Designing a minibinder against an Aliivibrio Hpt domain

The target is an Hpt domain-containing protein from an unclassified Aliivibrio, and the sequence used may be just one domain of it.

Target sequence: MYSHLRAFNAEDFAVGTSTINGTDDAQFFKVMLKEQLEHEIRGIDKEGIKETIHAIKGISSYGGLNRLYEICNKLEHYHQVIRVNSLKVMLEKEYMKIVNNKDFMN

Starting binder, 64 residues: SVEEVRREIEEIAAKFSEVMDEMKRVKAAGDSPANAERISALFKKLLALGEEMKVARKRLARLQ

The two are predicted to dock like this:
């Protein structure tokens, strides 16, 4: 659905993190983003699902993760009609596209 | 004023650097559950400072 959006936007990342892509600080941020996203996705349950989607959306906006941001924006409205496990799979798939993105790896 | 906004931007950047340095120290100290909680809290501070920076930079652009 959002395949035309970038998984990682380096310009948006630079604005959000106040760092320049390719620097040591940017790489440290990318490691922290990966760890926080993984933590939030792994911890999704029915009781905290709204808070978790909101947290992932915030990370996405900050980190230039345009496609994940839009996925979360949609899920804020539809999480009640999607099984938790299916929602986790959707987020895990996008997570993998982010961490394998060539500009994100730099 | 432009000067006030520029000073605010500098203060946000300084706080950002301080949080970054603390996160680096905590990561270097090891992977304990307490350190993981500390990293999560510090990362949330970075998200908030990043949002403050976006707001401040928009204000500066409007004044110029």
């Amino acid at each position: 659905m959002y395949s035309h959006l970038r998984a990682f936007n380096a310009e948006d990342f630079a604005v959000g993190t106040s760092t320049i892509n390719g620097t040591d600080d940017a790489q440290f941020f990318k490691v922290m983003l990966k760890e926080q996203l993984e933590h939030e996705i792994r911890g999704i349950d029915k009781e905290g699902i709204k808070e978790t989607i909101h947290a992932i959306k915030g990370i996405s906006s900050y980190g230039g993760l345009n496609r994940l941001y839009e996925i979360c924006n949609k899920l804020e409205h539809y999480h009640q009609v999607i099984r938790v496990n299916s929602l986790k799979v959707m987020l895990e798939k996008e997570y993998m596209k982010i961490v394998n993105n060539k500009d994100f790896m730099n | 004023s432009v000067e006030e906004v520029r000073r605010e931007i500098e203060e946000i950047a300084a706080k950002f650097s301080e949080v970054m340095d603390e996160m680096k120290r905590v990561k270097a100290a090891g992977d304990s559950p307490a350190n993981a909680e500390r990293i999560s809290a510090l990362f949330k501070k970075l998200l908030a400072l990043g949002e403050e920076m976006k707001v401040a930079r928009k204000r500066l652009a409007r004044l110029q």

The site is mostly helical, with the target's hydrophobic Phe28, Phe29, Met32, Leu33, Ile59 and Tyr62 accompanied by polar Thr17, Asp25, Glu35 and Gln36. The starting binder meets it with two helices: the first supplies Phe16, Met20, Met23, Lys24 and Lys27, and the second Ser40, Phe43, Leu46 and Leu47. Every structure here, and every verdict on whether binding strengthens, weakens or holds, comes from computation rather than measurement. Each design is built on the current lead, the best so far, and compared with it.

1. What does F16Y/M23L/F43H do to the starting binder? The design ranks worse. Originally, binder Phe16 touches target Thr17, Met23 rests against Phe28 and Met32, and Phe43 against Met32, Leu33 and Gln36. The variant cannot be placed reliably, so its contacts are unknown. A more polar ring may suit Phe43's oily surroundings poorly, but any of the three substitutions could be responsible.

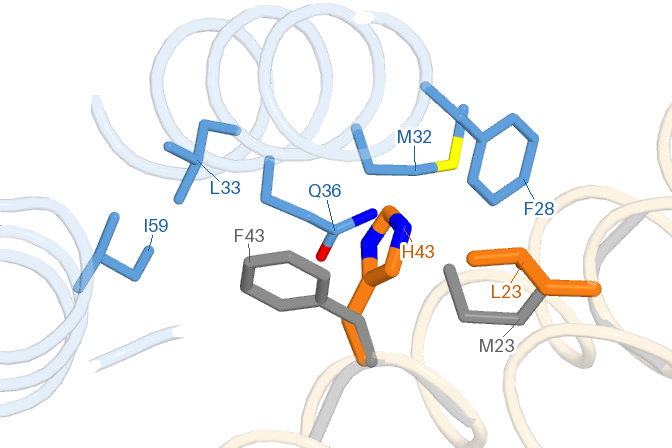
F43H and M23L laid onto the earlier pose near target Phe28, Met32, Leu33 and Gln36, with old side chains gray, new ones orange and target residues blue. Throughout, dashed lines are the polar contacts of just the one model drawn; a bond that most other predictions lack is treated as absent in the text.

2. How does the binder respond to M23H/L46D? The calculation disfavors it and finds no dependable binding arrangement. Both substitutions replace hydrophobic side chains: Met23 on the first helix, against target Phe28 and Met32, and Leu46 on the second, against Phe29. Stripping water from a charged aspartate beside an aromatic ring is plausibly costly, though the histidine may share the blame.

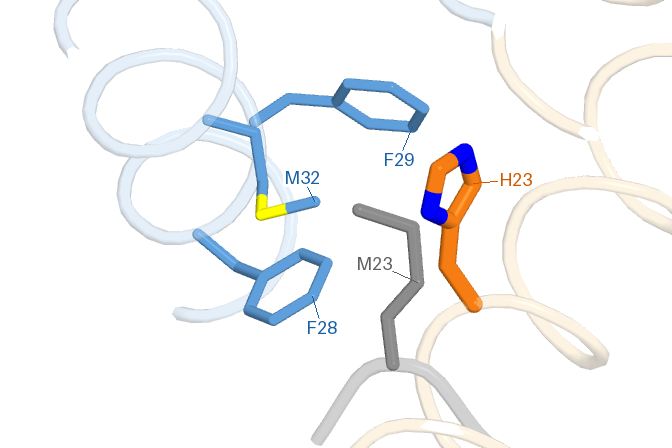
M23H beside target Phe28, Phe29 and Met32.

3. What about F16H alone? This design ranks far better and becomes the current lead. Where phenylalanine touched only target Thr17, histidine also reaches Phe29 and hydrogen-bonds to Tyr62. On the second helix, binder Phe43 and Leu46 gain contact with Tyr62 and Leu47 with Gly58, while Ser40 loses its hydrogen bond to Gln36. The smaller ring may let the whole binder settle more closely.

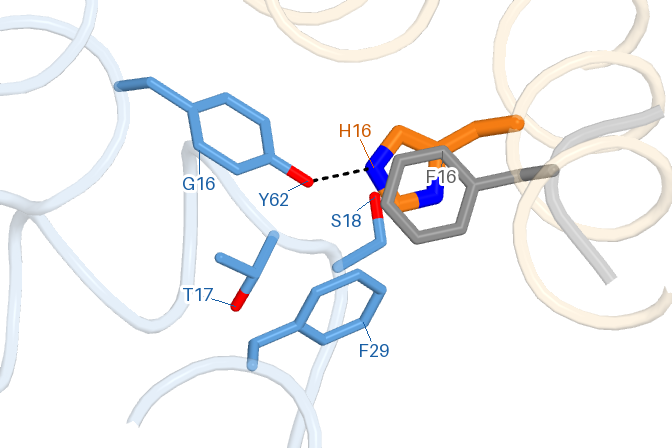
F16H with target Thr17, Phe29 and Tyr62.

4. Where does F43N leave the design? It ranks far worse. In the current lead, binder Phe43 spans target Met32, Leu33, Gln36, Ile59 and Tyr62; with asparagine, the modelled placement is uncertain. This single substitution suggests that a short polar amide cannot replace a broad ring in a largely hydrophobic patch.

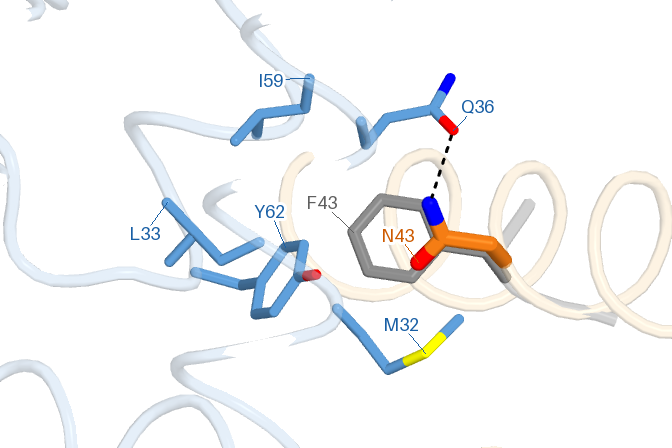
F43N among target Met32, Leu33, Gln36, Ile59 and Tyr62.

5. What follows from M23K/F43L? The calculation strongly disfavors the pair, and no trustworthy complex emerges. Lysine brings charge to the spot where binder Met23 meets target Phe28 and Met32. Leucine keeps position 43 hydrophobic but offers less surface than phenylalanine. Either could weaken the fit, so leucine is not judged on its own.

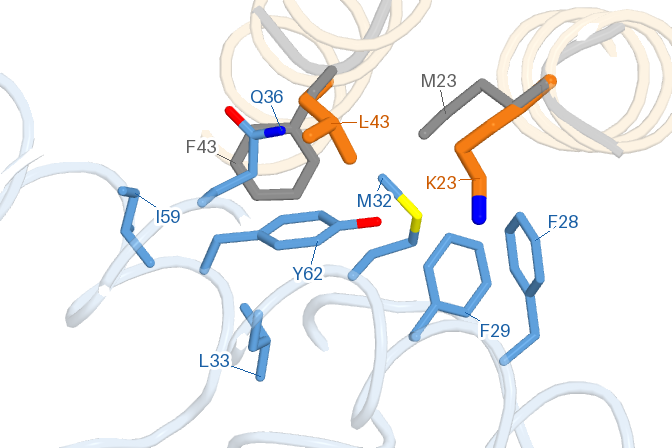
F43L and M23K laid onto the earlier pose near target Phe28, Met32, Ile59 and Tyr62.

6. How does K27H/G50L compare? It ranks better, and both substitutions are carried forward. On the first helix, His27 trades lysine's salt bridge with target Glu35 for a hydrogen bond, keeps Met32 and adds Phe28. On the second, Gly50 only grazed Gly16 and Tyr62, whereas leucine lies against Thr17, Phe29 and Tyr62. Binder His16 exchanges its earlier contacts for a hydrogen bond to the Thr17 backbone, Glu51 now bonds to Tyr62, and Phe43 reaches Phe29. Fuller packing is a reasonable explanation, though the credit cannot be divided.

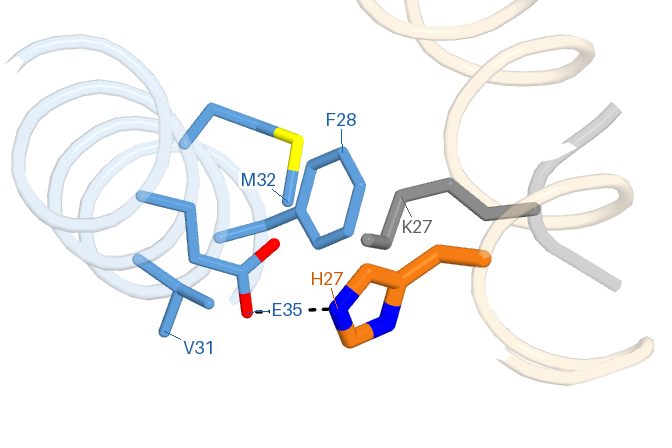
K27H with target Phe28, Val31, Met32 and Glu35.

7. What is the effect of H16F/K24E/L47A? The design ranks far worse, with no reliable placement. Phenylalanine cannot make binder His16's side-chain hydrogen bond to target Thr17. Glutamate puts a like charge where Lys24 paired with Asp25, and alanine removes most of the side chain with which Leu47 met Ile59 and Tyr62. Each is a plausible cost.

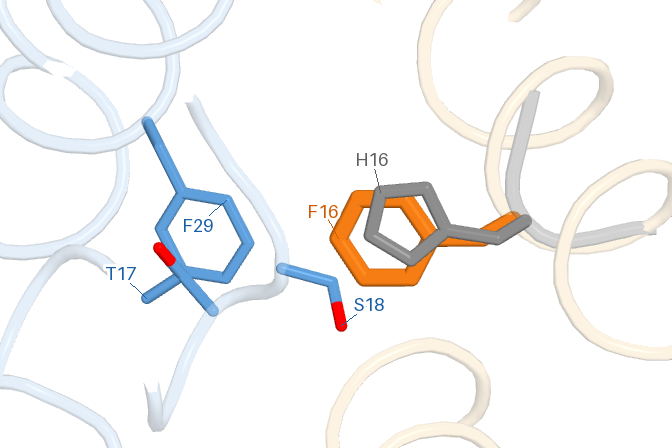
H16F laid onto the earlier pose near target Thr17, Ser18 and Phe29.

8. Does E18D/A36D/S40R make a difference? The calculation favors it, making it the current lead. Binder positions 18 and 36 have no lasting contact with the target before or after. On the second helix, Ser40 only brushed target Gln36, while the longer arginine lies against His39. That extra reach may help, although the aspartates could contribute indirectly.

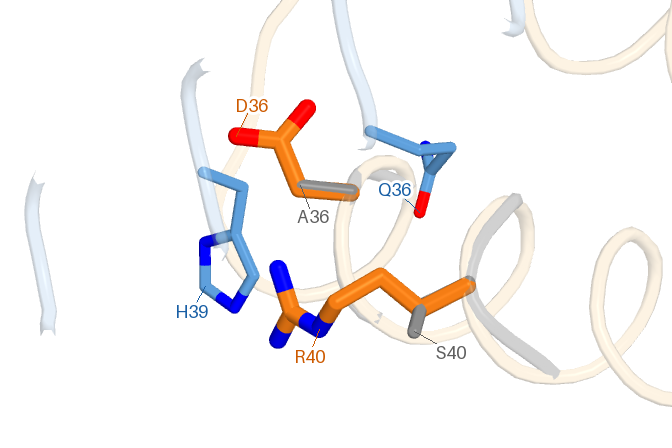
S40R and A36D with target Gln36 and His39.

9. And V26I/D31S/R57K? This design ranks better, and all three substitutions are kept. Binder position 26 on the first helix and position 31 in the loop make no persistent target contact in either form, and Lys57 gives up arginine's faint touch on target Ser18. The contacts do not explain the gain.

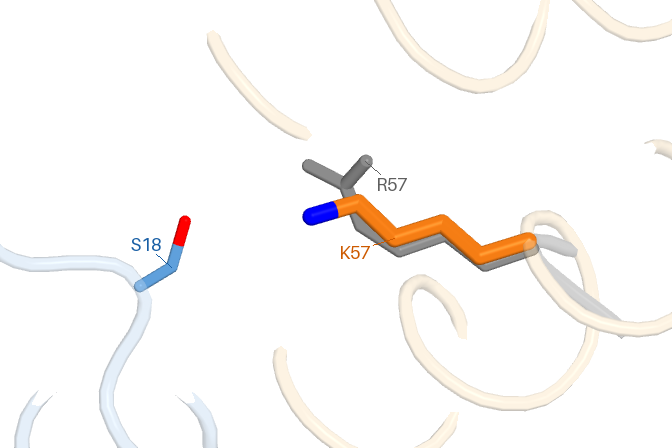
R57K near target Ser18.

10. What happens with H16V? The design ranks about the same, so the current lead keeps histidine. Valine loses the hydrogen bond to the backbone of target Thr17 and forms no regular contact instead. That bond therefore seems dispensable here, and the earlier gain from F16H may owe more to removing a bulky ring than to adding a polar one.

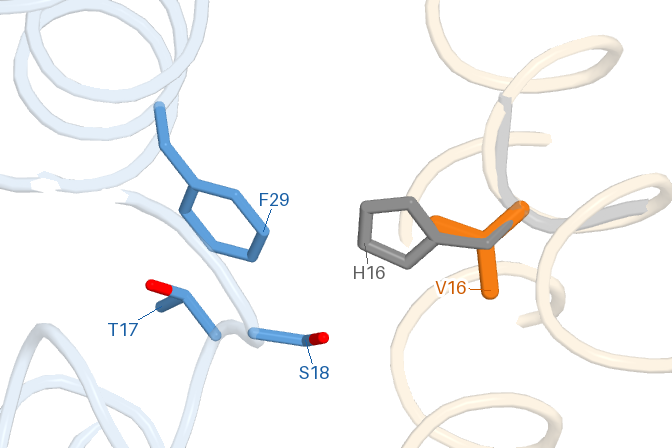
H16V near target Thr17, Ser18 and Phe29.

11. How does R40H/E51I fare? It is strongly disfavored by the calculation. Binder His40 still touches target His39 and adds a hydrogen bond to Gln36. Ile51 rests against Tyr62 but cannot hydrogen-bond to it as glutamate did. Binder Leu47 also loses Tyr62, while Phe43 gains Leu33. Losing arginine's charge or glutamate's bond could outweigh the new contacts, but the two are not separated.

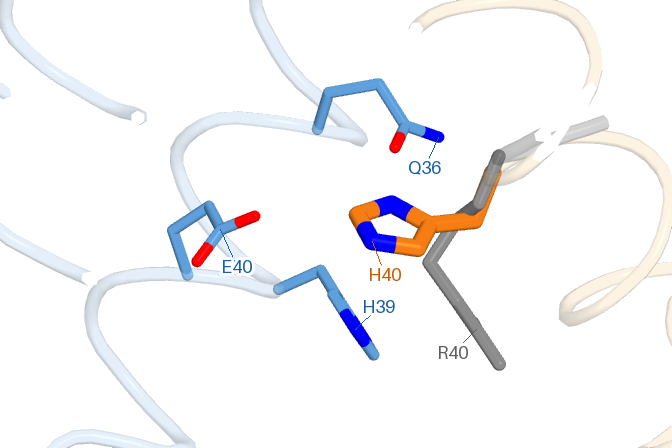
R40H with target Gln36, His39 and Glu40.

12. What comes of R40E/L46I/M53I? The design ranks far worse. Binder position 40 loses target His39 and now holds a negative charge close to the target's own Glu40. Ile46 keeps leucine's contact with Phe29, and Ile53 skims Ser18 as methionine did. Binder His16 also loses its bond to Thr17. Charge repulsion is the most visible suspect, though the isoleucines may matter too, since their branching suits helices less well.

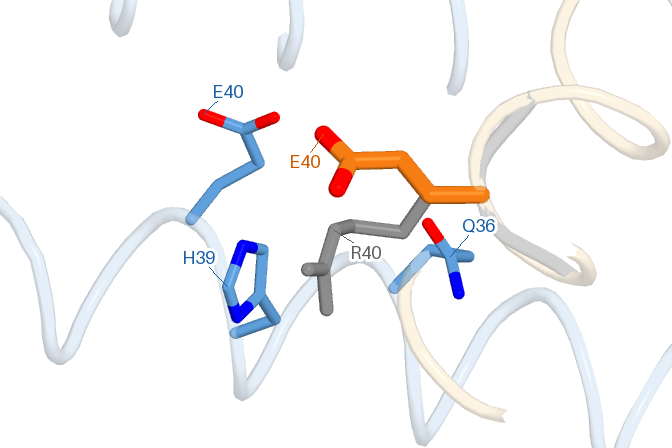
R40E with target Gln36, His39 and Glu40.

13. How does the calculation treat K24R/R40W? It disfavors the pair heavily. Binder Arg24 preserves both of lysine's interactions, the salt bridge to target Asp25 and the contact with Phe28. Trp40 leans on Gln36 instead of His39 and carries no positive charge to complement the target's nearby Glu40. Suspicion falls mainly on tryptophan, although neither substitution is tested alone.

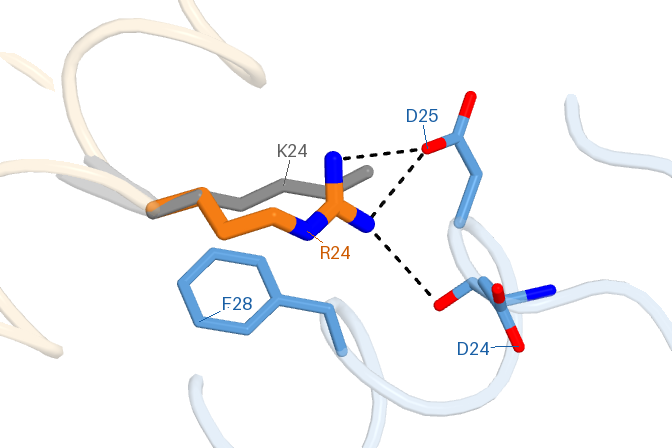
K24R with target Asp24, Asp25 and Phe28.

14. What does F43M/L47A bring? The design ranks worse. Binder Met43 retains target Phe29, Met32 and Gln36, and Ala47 retains Tyr62, but both lose Ile59. Elsewhere, binder Met20 parts from Phe28, Met23 from Met32 and Glu51 from its bond to Tyr62, while Arg40 gains a hydrogen bond to His39. Slimmer side chains appear to leave the hydrophobic patch underfilled and loosen both helices.

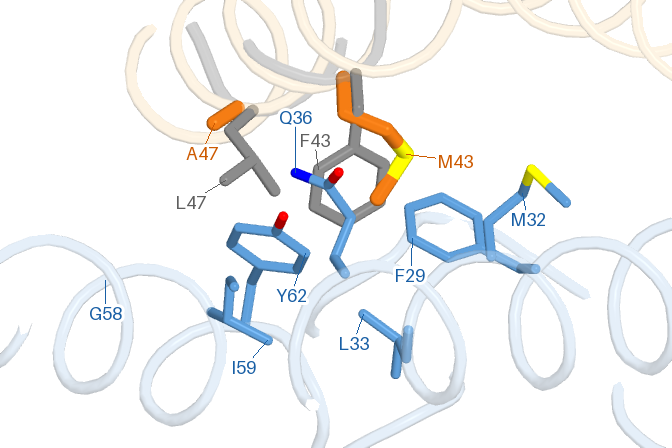
F43M and L47A with target Phe29, Met32, Gln36, Ile59 and Tyr62.

15. Where does L47F/E51Q stand? It ranks far worse. Binder Phe47 meets target Gly58 and Ser61 in place of leucine's Ile59 and Tyr62, and Gln51 loses glutamate's bond to Tyr62. Binder Arg40 swaps His39 for a salt bridge with target Glu40, and Asp36 and Ile39 gain contacts, but Phe43 loses Phe29 and Leu50 loses Thr17. The second helix seems to shift, perhaps because the ring fits poorly, though glutamine may contribute.

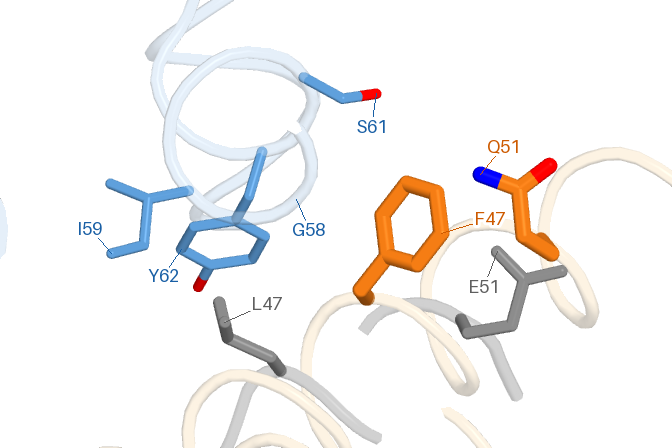
L47F and E51Q with target Gly58, Ile59, Ser61 and Tyr62.

16. What does L47N do by itself? The calculation strongly disfavors it. Asparagine touches only target Gly58, abandoning Ile59 and Tyr62. Binder His16 regains its earlier contacts with Thr17, Phe29 and Tyr62, but Met23 loses Met32, Arg40 loses His39 and Phe43 loses Phe29. Because asparagine is close to leucine in size, hydrophobic character at this position probably helps seat the whole interface.

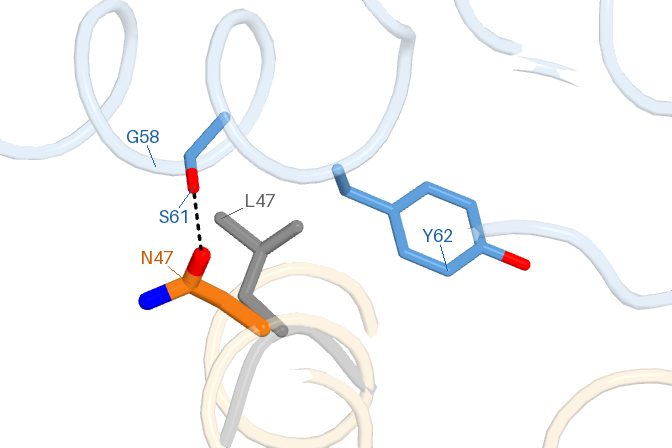
L47N near target Gly58, Ser61 and Tyr62, with the old binder laid onto the new pose.

The best overall is design 9, which carries F16H/E18D/V26I/K27H/D31S/A36D/S40R/G50L/R57K. It ranks far better than the start, and its interface is predicted with confidence.

Final sequence: SVEEVRREIEEIAAKHSDVMDEMKRIHAAGSSPANDERIRALFKKLLALLEEMKVAKKRLARLQ

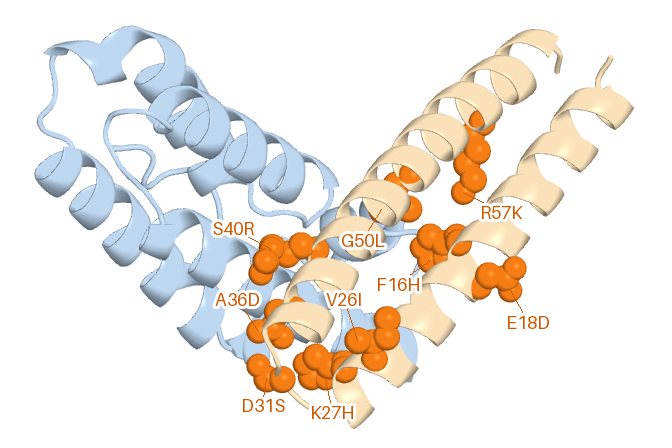
The final complex, with the target pale blue, the binder pale orange and side chains that differ from the start as orange spheres.

The predictions favor a hydrophobic center built from both binder helices. Phe43 covers target Phe29, Met32 and Ile59, and Leu47 meets Ile59 and Tyr62. These two have the clearest support, since asparagine alone at either position is strongly disfavored. Around them, Met20, Met23, Leu46 and Leu50 supply nonpolar surface for the target's Phe28, Phe29, Met32 and Tyr62.

At the edges, the favored design pairs binder Lys24 with target Asp25, His27 with Glu35, Arg40 with His39 and Glu51 with Tyr62, although these choices are tested only in combinations. Position 16 appears to prefer something smaller than phenylalanine, with histidine and valine ranking alike. The calculations argue against polar or charged side chains in the center, trimming positions 43 and 47, a large ring at 47, and acids facing the target's Asp25 or Glu40.